# Mutational analysis of a nanobody against the XerC core-binding domain

The target is the core-binding domain of tyrosine recombinase XerC from Escherichia coli O1:K1 / APEC.

Target sequence: TDLHTDVERYLRYLSVERQLSPITLLNYQRQLEAIIHFASENGLQSWQQCDVTMVRNFAVRSRRKGLGAASLALRLSALRSFFDWLV

Starting nanobody, numbered sequentially along the chain: EVQLLESGGGEVQPGGSLRLSCAASGFTLNPPWSSWYRQAPGKQREWVSHISSDGITSYAESVKGRFTISRDNAKNTLYLQMSSLRAEDTAVYYCARLNITVGTVRTVWGQGTLVTVKP

Predicted complex (target, then binder):
């Protein structure tokens, strides 16, 4: 599946199984969009190609672009939850 | 009810250009990401392009440099500008948009618009 399809399936899981609100789901979607764009710039075609080094680089770039530490922590938490769900 | 309606498909010569439009109605939240997909006869549907909620764009390698996705939030319309068209671009093109409501997260698809690049 492509990168976007997996995220849509995850958000559907959160909606149905975890019953998260639409506003919460939209916030999750926005957080995950950031890593989709980073992954796409680095040539990823599937999430199986994403390793810990790429996540570290994503975090470093996010801080260099001005994302605050608290906001980055939320973004990485969303990403960890997504990857746990994929496995 | 939510709806997506594609338009702008047609026949074109190789090297030509077309602009596809996708009008959206009935959605209740700010637009999430929106995408274009295509499906050639006898093949699986494939992703073409994506625009994020913040306006960041991405493209499949096969169309990069030739296709441009954009949107007009005031008109609730997604666009795909296609140029330098090739025979392998012949397909039904679909727009897709994520719909998030209470109890429902699903991708909404349009009915598609046919693009034919004549040899």
């Amino acid at each position: 599946t492509d990168l976007h399809t997996d995220v849509e399936r995850y958000l559907r899981y959160l909606s149905v199984e975890r019953q998260l609100s639409p506003i919460t789901l939209l916030n999750y979607q926005r957080q995950l969009e950031a890593i989709i764009h980073f992954a796409s710039e680095n040539g990823l075609q599937s999430w199986q190609q994403c390793d810990v080094t790429m996540v570290r680089n994503f975090a470093v770039r996010s801080r260099r672009k001005g994302l605050g530490a608290a906001s980055l922590a939320l973004r990485l938490s969303a990403l960890r939850s997504f990857f746990d769900w994929l496995v | 009810e939510v709806q997506l309606l594609e338009s702008g498909g047609g026949e074109v010569q190789p090297g030509g250009s077309l602009r596809l439009s996708c009008a959206a109605s009935g959605f209740t939240l700010n637009p999430p990401w929106s995408s274009w997909y295509r499906q050639a006869p006898g093949k699986q549907r494939e992703w073409v392009s994506h625009i994020s909620s913040d306006g960041i764009t991405s493209y499949a390698e096969s169309v990069k440099g030739r296709f441009t996705i954009s949107r007009d939030n005031a008109k609730n319309t997604l666009y795909l500008q296609m140029s330098s068209l090739r025979a392998e671009d012949t397909a039904v093109y679909y727009c897709a948009r994520l719909n998030i409501t209470v109890g429902t997260v699903r991708t909404v698809w349009g009915q598609g618009t046919l693009v034919t690049v004549k040899p």

All structures and binding outcomes described here are computed predictions, not measurements.

## Round 1: I56E

I56E places an acid in CDR2 of the binder, where isoleucine rests against target H37. In this variant, the predicted bond with the target is slightly stronger than in the starting design. E56 trades the H37 contact for a salt bridge to target K65, which probably explains the small gain. The variant becomes the working design.

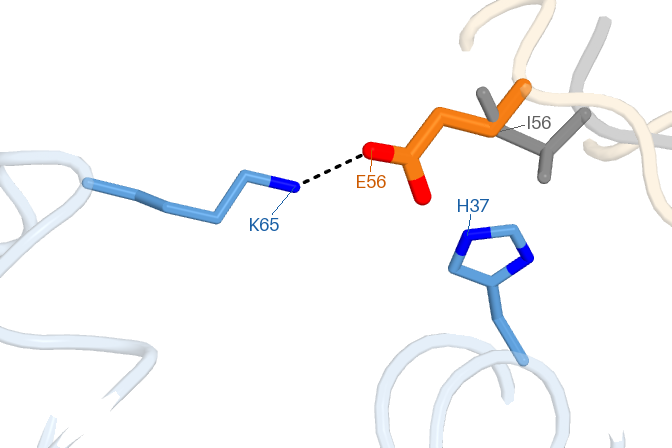
I56E with target H37 and K65, showing the old side chain in gray, the new one in orange and target residues in blue. The close-ups each come from a single predicted structure, whose polar contacts are dashed; the text counts only contacts that most of the models share.

## Round 2: P32I and R106K

In CDR1, P32 lies against target L26 and Q29 and has a backbone hydrogen bond with Q29. In CDR3, R106 grazes target E8 and R12. When P32I and R106K are introduced, predicted binding is weakened, and both are discarded. No reliable pose emerges, so contacts cannot explain the loss.

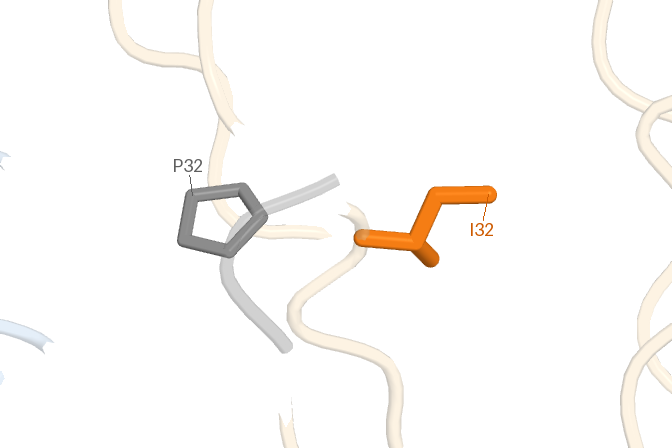
P32I, with the old binder laid onto the new pose and no target residue near enough to draw.

## Round 3: W33N, L98N, T104H and T107R

W33 in CDR1 spans target H4, V7, Q29 and E33. In CDR3, L98 contacts target E8, T107 hydrogen-bonds to it, and T104 brushes target S15. All told, the four-mutation variant is predicted to bind about as well as the working design, which is retained.

N33 hydrogen-bonds to target Q29 and E33, N98 to Q29, and H104, through a backbone bond, to S15. R107 still touches target E8 but no longer bonds to it, and binder E56 loses its salt bridge. The new polar contacts may simply offset the lost packing and bonds.

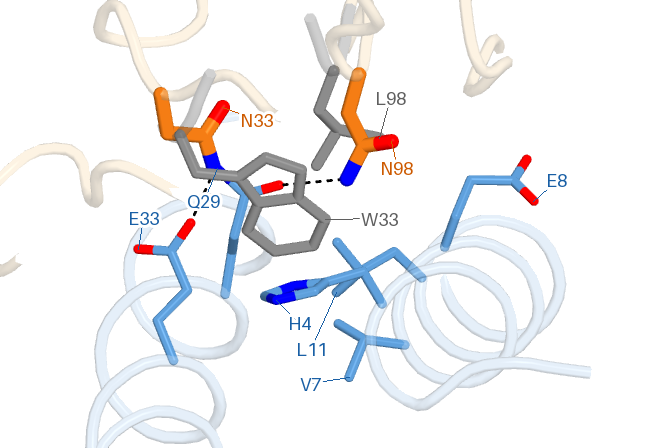
W33N and L98N with target H4, V7, E8, L11, Q29 and E33.

## Round 4: S52N and R106G

S52 in CDR2 sits against target E33, while binder R106 only skims target E8 and R12. Incorporating S52N and R106G is expected to boost affinity, and both enter the working design.

The contacts at both positions stay much the same. The longer amide may suit target E33, or removing arginine may ease repulsion from target R12, but neither mutation is tested alone.

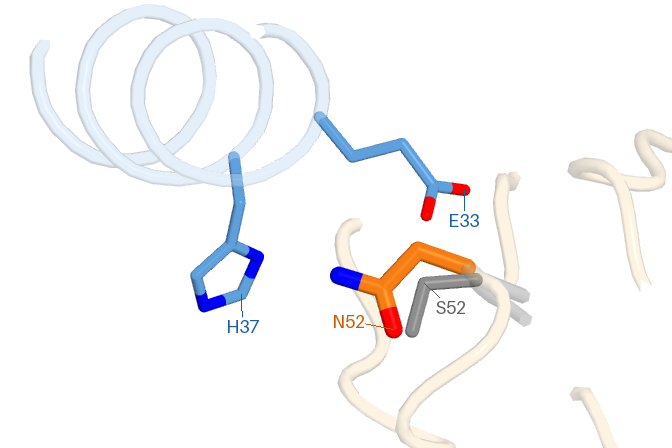
S52N with target E33 and H37.

## Round 5: P32R and G106N

Binder P32 now makes only glancing contact with target Q29, as G106 does with target E8 and R12. Against the target, P32R with G106N makes for an essentially unchanged binder in the prediction, and neither is kept.

R32 brings a positive charge close to target R30. Binder W33 gains target L11 but loses E33 and I36, and binder L29 and W47 add contacts. Gains and losses appear to cancel.

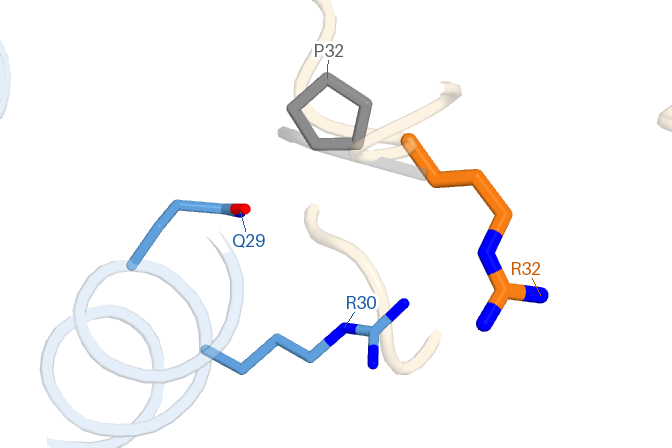
P32R with target Q29 and R30.

## Round 6: I100S

I100 in CDR3 nestles against target P22, L25 and L26. Grafting I100S onto the working design greatly loosens its predicted grip, so isoleucine stays. The variant cannot be placed on the target with confidence. A small, polar serine is probably unable to cover this hydrophobic patch, which suggests that I100 is an anchor.

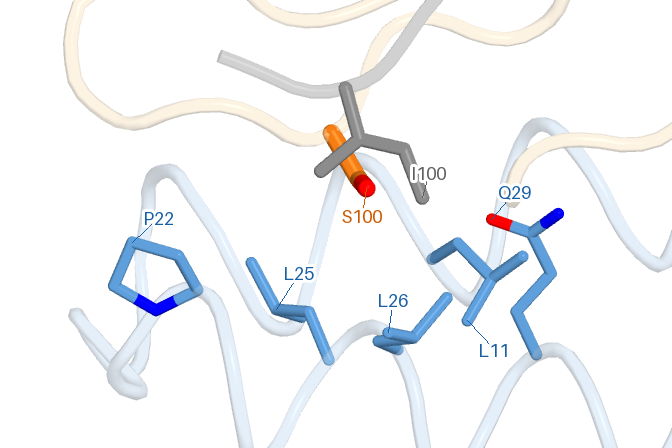
I100S with target L11, P22, L25, L26 and Q29.

## Round 7: L98F

L98F enlarges a CDR3 side chain that leans on target E8. In this variant, the modelled bond with the target is weaker than in the working design, which keeps leucine.

F98 reaches target L11 as well as E8, and binder W33 gains contact with E8. However, binder V105 loses L11, T107 loses its backbone bond with E8, and framework Y37 loses its hydrogen bond to target D2. In this setting, the ring may win its contact at its neighbours' expense.

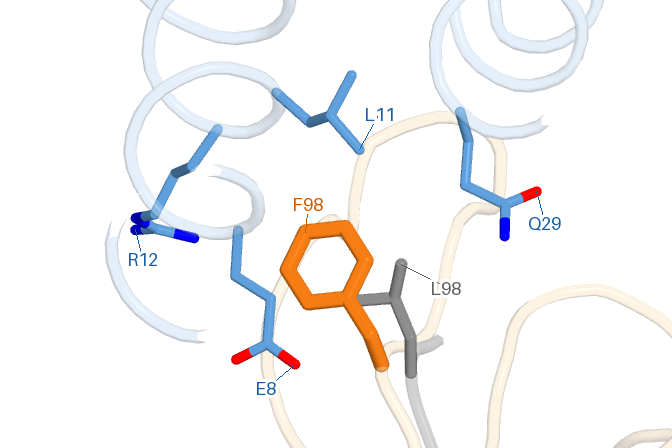
L98F with target E8, L11, R12 and Q29.

## Round 8: L29I, N52S, E56R and T101S

Binder L29 has no stable target contact, and T101 grazes target S15 and P22. N52 lies against target E33, while E56 touches target H37 and pairs with K65. When the four mutations are introduced, computed binding is sharply weakened, and none is kept.

No dependable pose is obtained. Reversing the charge beside target K65 is a plausible cause, but its effect cannot be separated from the others.

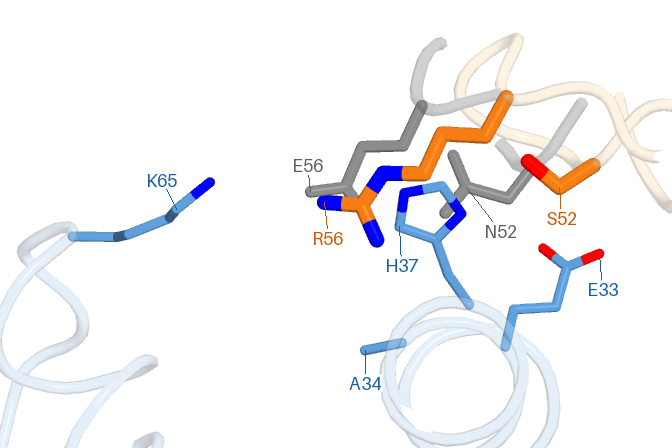
E56R and N52S with target E33, A34, H37 and K65.

## Round 9: P32G, E56N, L98F and T104G

Binder P32 and T104 lightly touch target Q29 and S15, respectively. E56 engages target H37 and K65, and L98 meets target E8. All told, this variant is predicted to bind the target more strongly, and it becomes the working design.

N56 gives up the salt bridge but hydrogen-bonds to target H37, and F98 again reaches target L11. Binder W33 adds contact with target E8 and a hydrogen bond to E33, although binder Y37 and S53 each lose a hydrogen bond. Because L98F alone is unfavourable, the accompanying mutations seem to outweigh or relieve its cost. The two glycines, which make little contact, may let the loops settle differently.

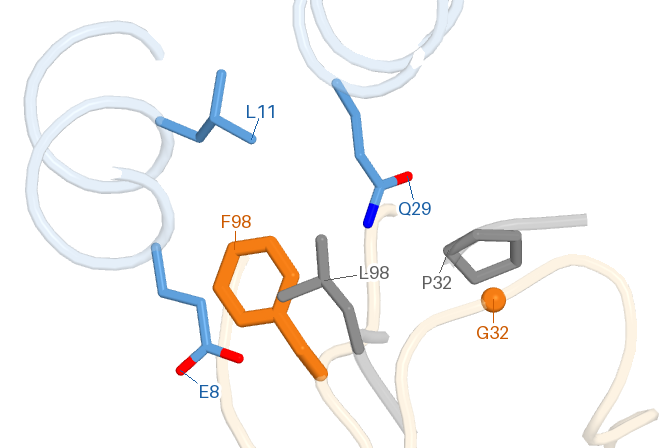
L98F and P32G with target E8, L11 and Q29.

## Round 10: W33H

Binder W33 now contacts target H4, V7, E8, Q29, E33 and I36, with a hydrogen bond to E33. Against the target, W33H makes for a far worse predicted binder, and tryptophan is retained.

The nanobody adopts a different pose, with H33 hydrogen-bonding to target D51 and touching M54. The smaller, more polar ring probably cannot bridge the helices at the original site. Asparagine is tolerated here in round 3, but with its own hydrogen bonds and other mutations that may compensate.

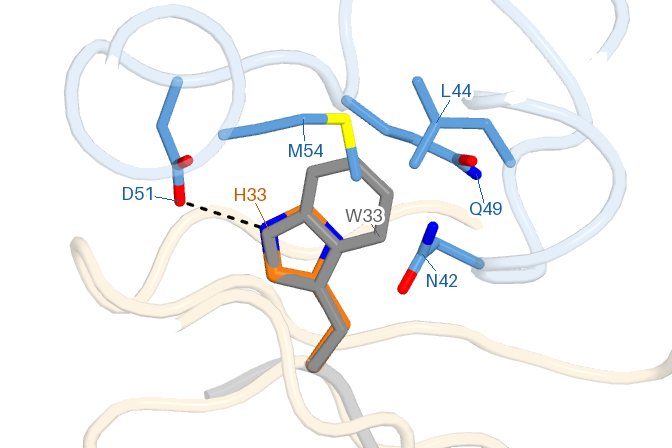
W33H, with the old binder laid onto the new pose, and target N42, L44, Q49, D51 and M54.

## Round 11: H50N and F98Y

H50 in CDR2 rests on target H4 and hydrogen-bonds to it, while binder F98 covers target E8 and L11. Grafting H50N and F98Y onto the working design severely loosens its modelled grip, and both are dropped.

The pose is too uncertain to interpret. Asparagine may fall short of target H4, or the tyrosine hydroxyl may fit poorly near target L11.

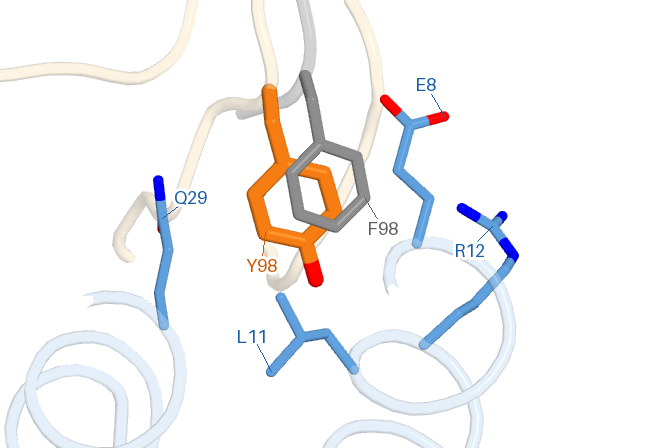
F98Y with target E8, L11, R12 and Q29.

## Round 12: N56S and G106Q

Binder N56 touches and hydrogen-bonds to target H37, whereas G106 has no persistent contact. In the variant with N56S and G106Q, the predicted bond with the target is about as strong as in the working design, which stands.

S56 stays against H37 without the hydrogen bond, and Q106 brushes target R12. Binder H50 and N52 also lose hydrogen bonds. New ones, from binder S35 and Y37 to target H4 and from T107 to target R12, may make up the difference.

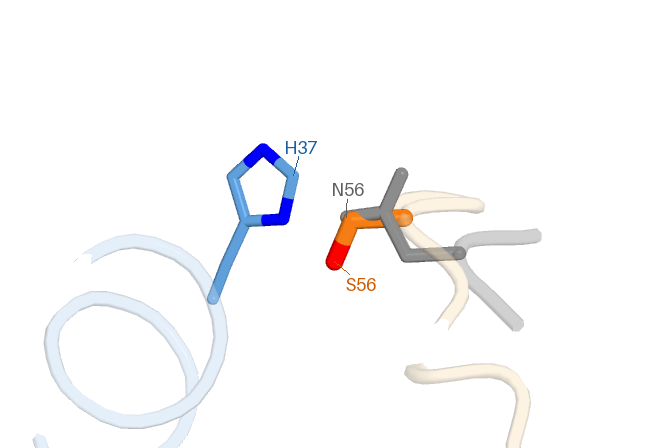
N56S with target H37.

## Round 13: N56T and T101Q

These mutations replace binder N56, the partner of target H37, and T101, which skims target P22. When they are introduced, predicted binding is weakened, and neither is carried forward.

T56 keeps the hydrogen bond to H37 but not the packing. Binder W33 loses its packing against target E33, and framework W47 against target T1 and H4, although hydrogen bonds form elsewhere. A looser fit may be responsible, and either mutation could cause it.

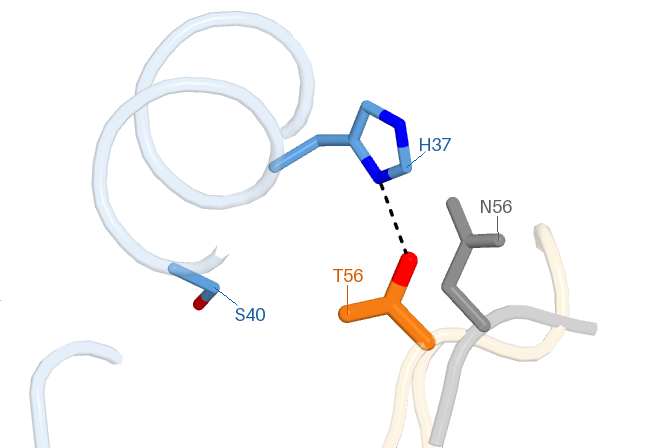
N56T with target H37 and S40.

## Round 14: N52S and N56L

Binder N52 and N56 touch and hydrogen-bond to target E33 and H37, respectively. Incorporating N52S and N56L is expected to reduce affinity greatly, so both asparagines stay.

S52 preserves both interactions with E33, whereas L56 touches H37 without a hydrogen bond. Binder W33 loses target I36, and W47 loses target T1 and H4. These changes may contribute, but they do not clearly explain so large a drop.

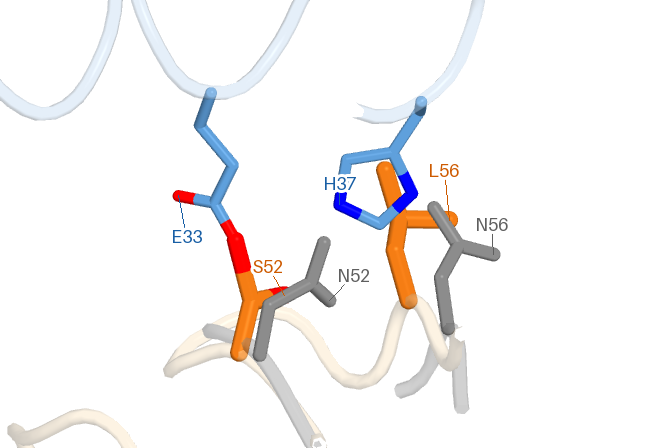
N52S and N56L with target E33 and H37.

## Round 15: L29G and N56L

L29 in CDR1 has no lasting target contact, and binder N56 bonds to target H37. All told, the variant with L29G and N56L is predicted to bind more weakly, and it is set aside.

L56 again contacts H37 without bonding, and binder H50 and N52 lose hydrogen bonds while S35 and S53 gain them. Both leucine variants fare poorly, which suggests a preference for a polar residue at position 56, although N56L is never tested alone.

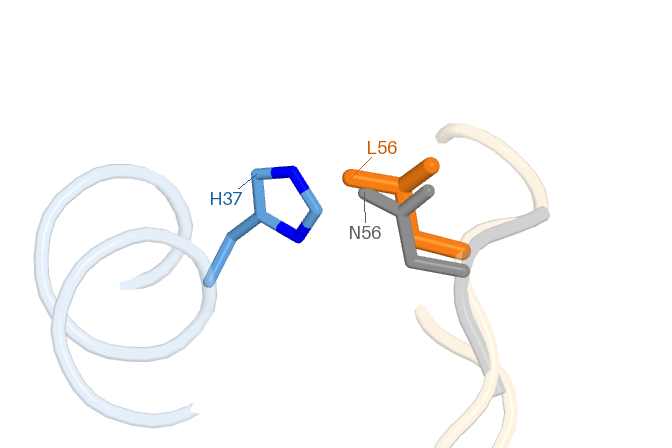
N56L with target H37.

## The final design and what the target favours

The best design is the one from round 9, which differs from the start by P32G, S52N, I56N, L98F, T104G and R106G. It is predicted to bind far better than the starting nanobody, and its interface is modelled with moderate confidence.

Final sequence: EVQLLESGGGEVQPGGSLRLSCAASGFTLNPGWSSWYRQAPGKQREWVSHINSDGNTSYAESVKGRFTISRDNAKNTLYLQMSSLRAEDTAVYYCARFNITVGGVGTVWGQGTLVTVKP

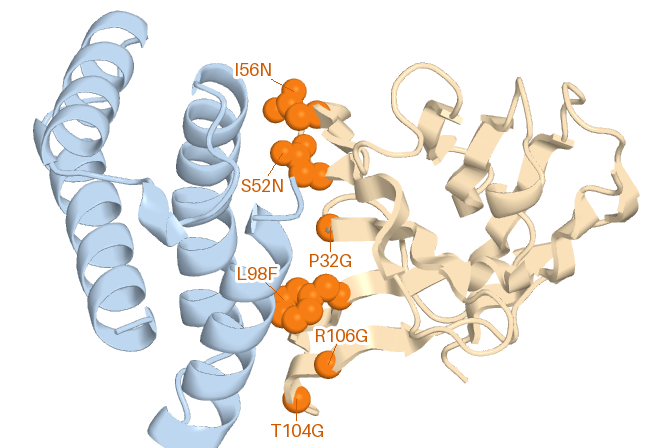
The final complex, with the target in pale blue, the binder in pale orange and side chains that differ from the start as orange spheres.

The predictions favour two large nonpolar anchors on the binder. Tryptophan at position 33 spans target H4, V7, E8, Q29, E33 and I36, and isoleucine at 100 covers the patch at target P22, L25 and L26. Phenylalanine at 98 extends the packing to target L11, but is favoured only alongside other mutations.

In CDR2, the predictions favour hydrogen-bonding side chains: histidine at 50 for target H4, asparagine at 52 for target E33, and asparagine at 56 for target H37. This evidence comes from combined mutations. Binder D54, which is never varied, adds a salt bridge to target R30, and glycine is accommodated at the peripheral binder positions 32, 104 and 106.

The clearest changes to avoid are smaller, more polar replacements for either anchor on its own. Less certainly, the predictions disfavour leucine or arginine at binder position 56, a return to serine at 52, and the pairing of H50N with F98Y.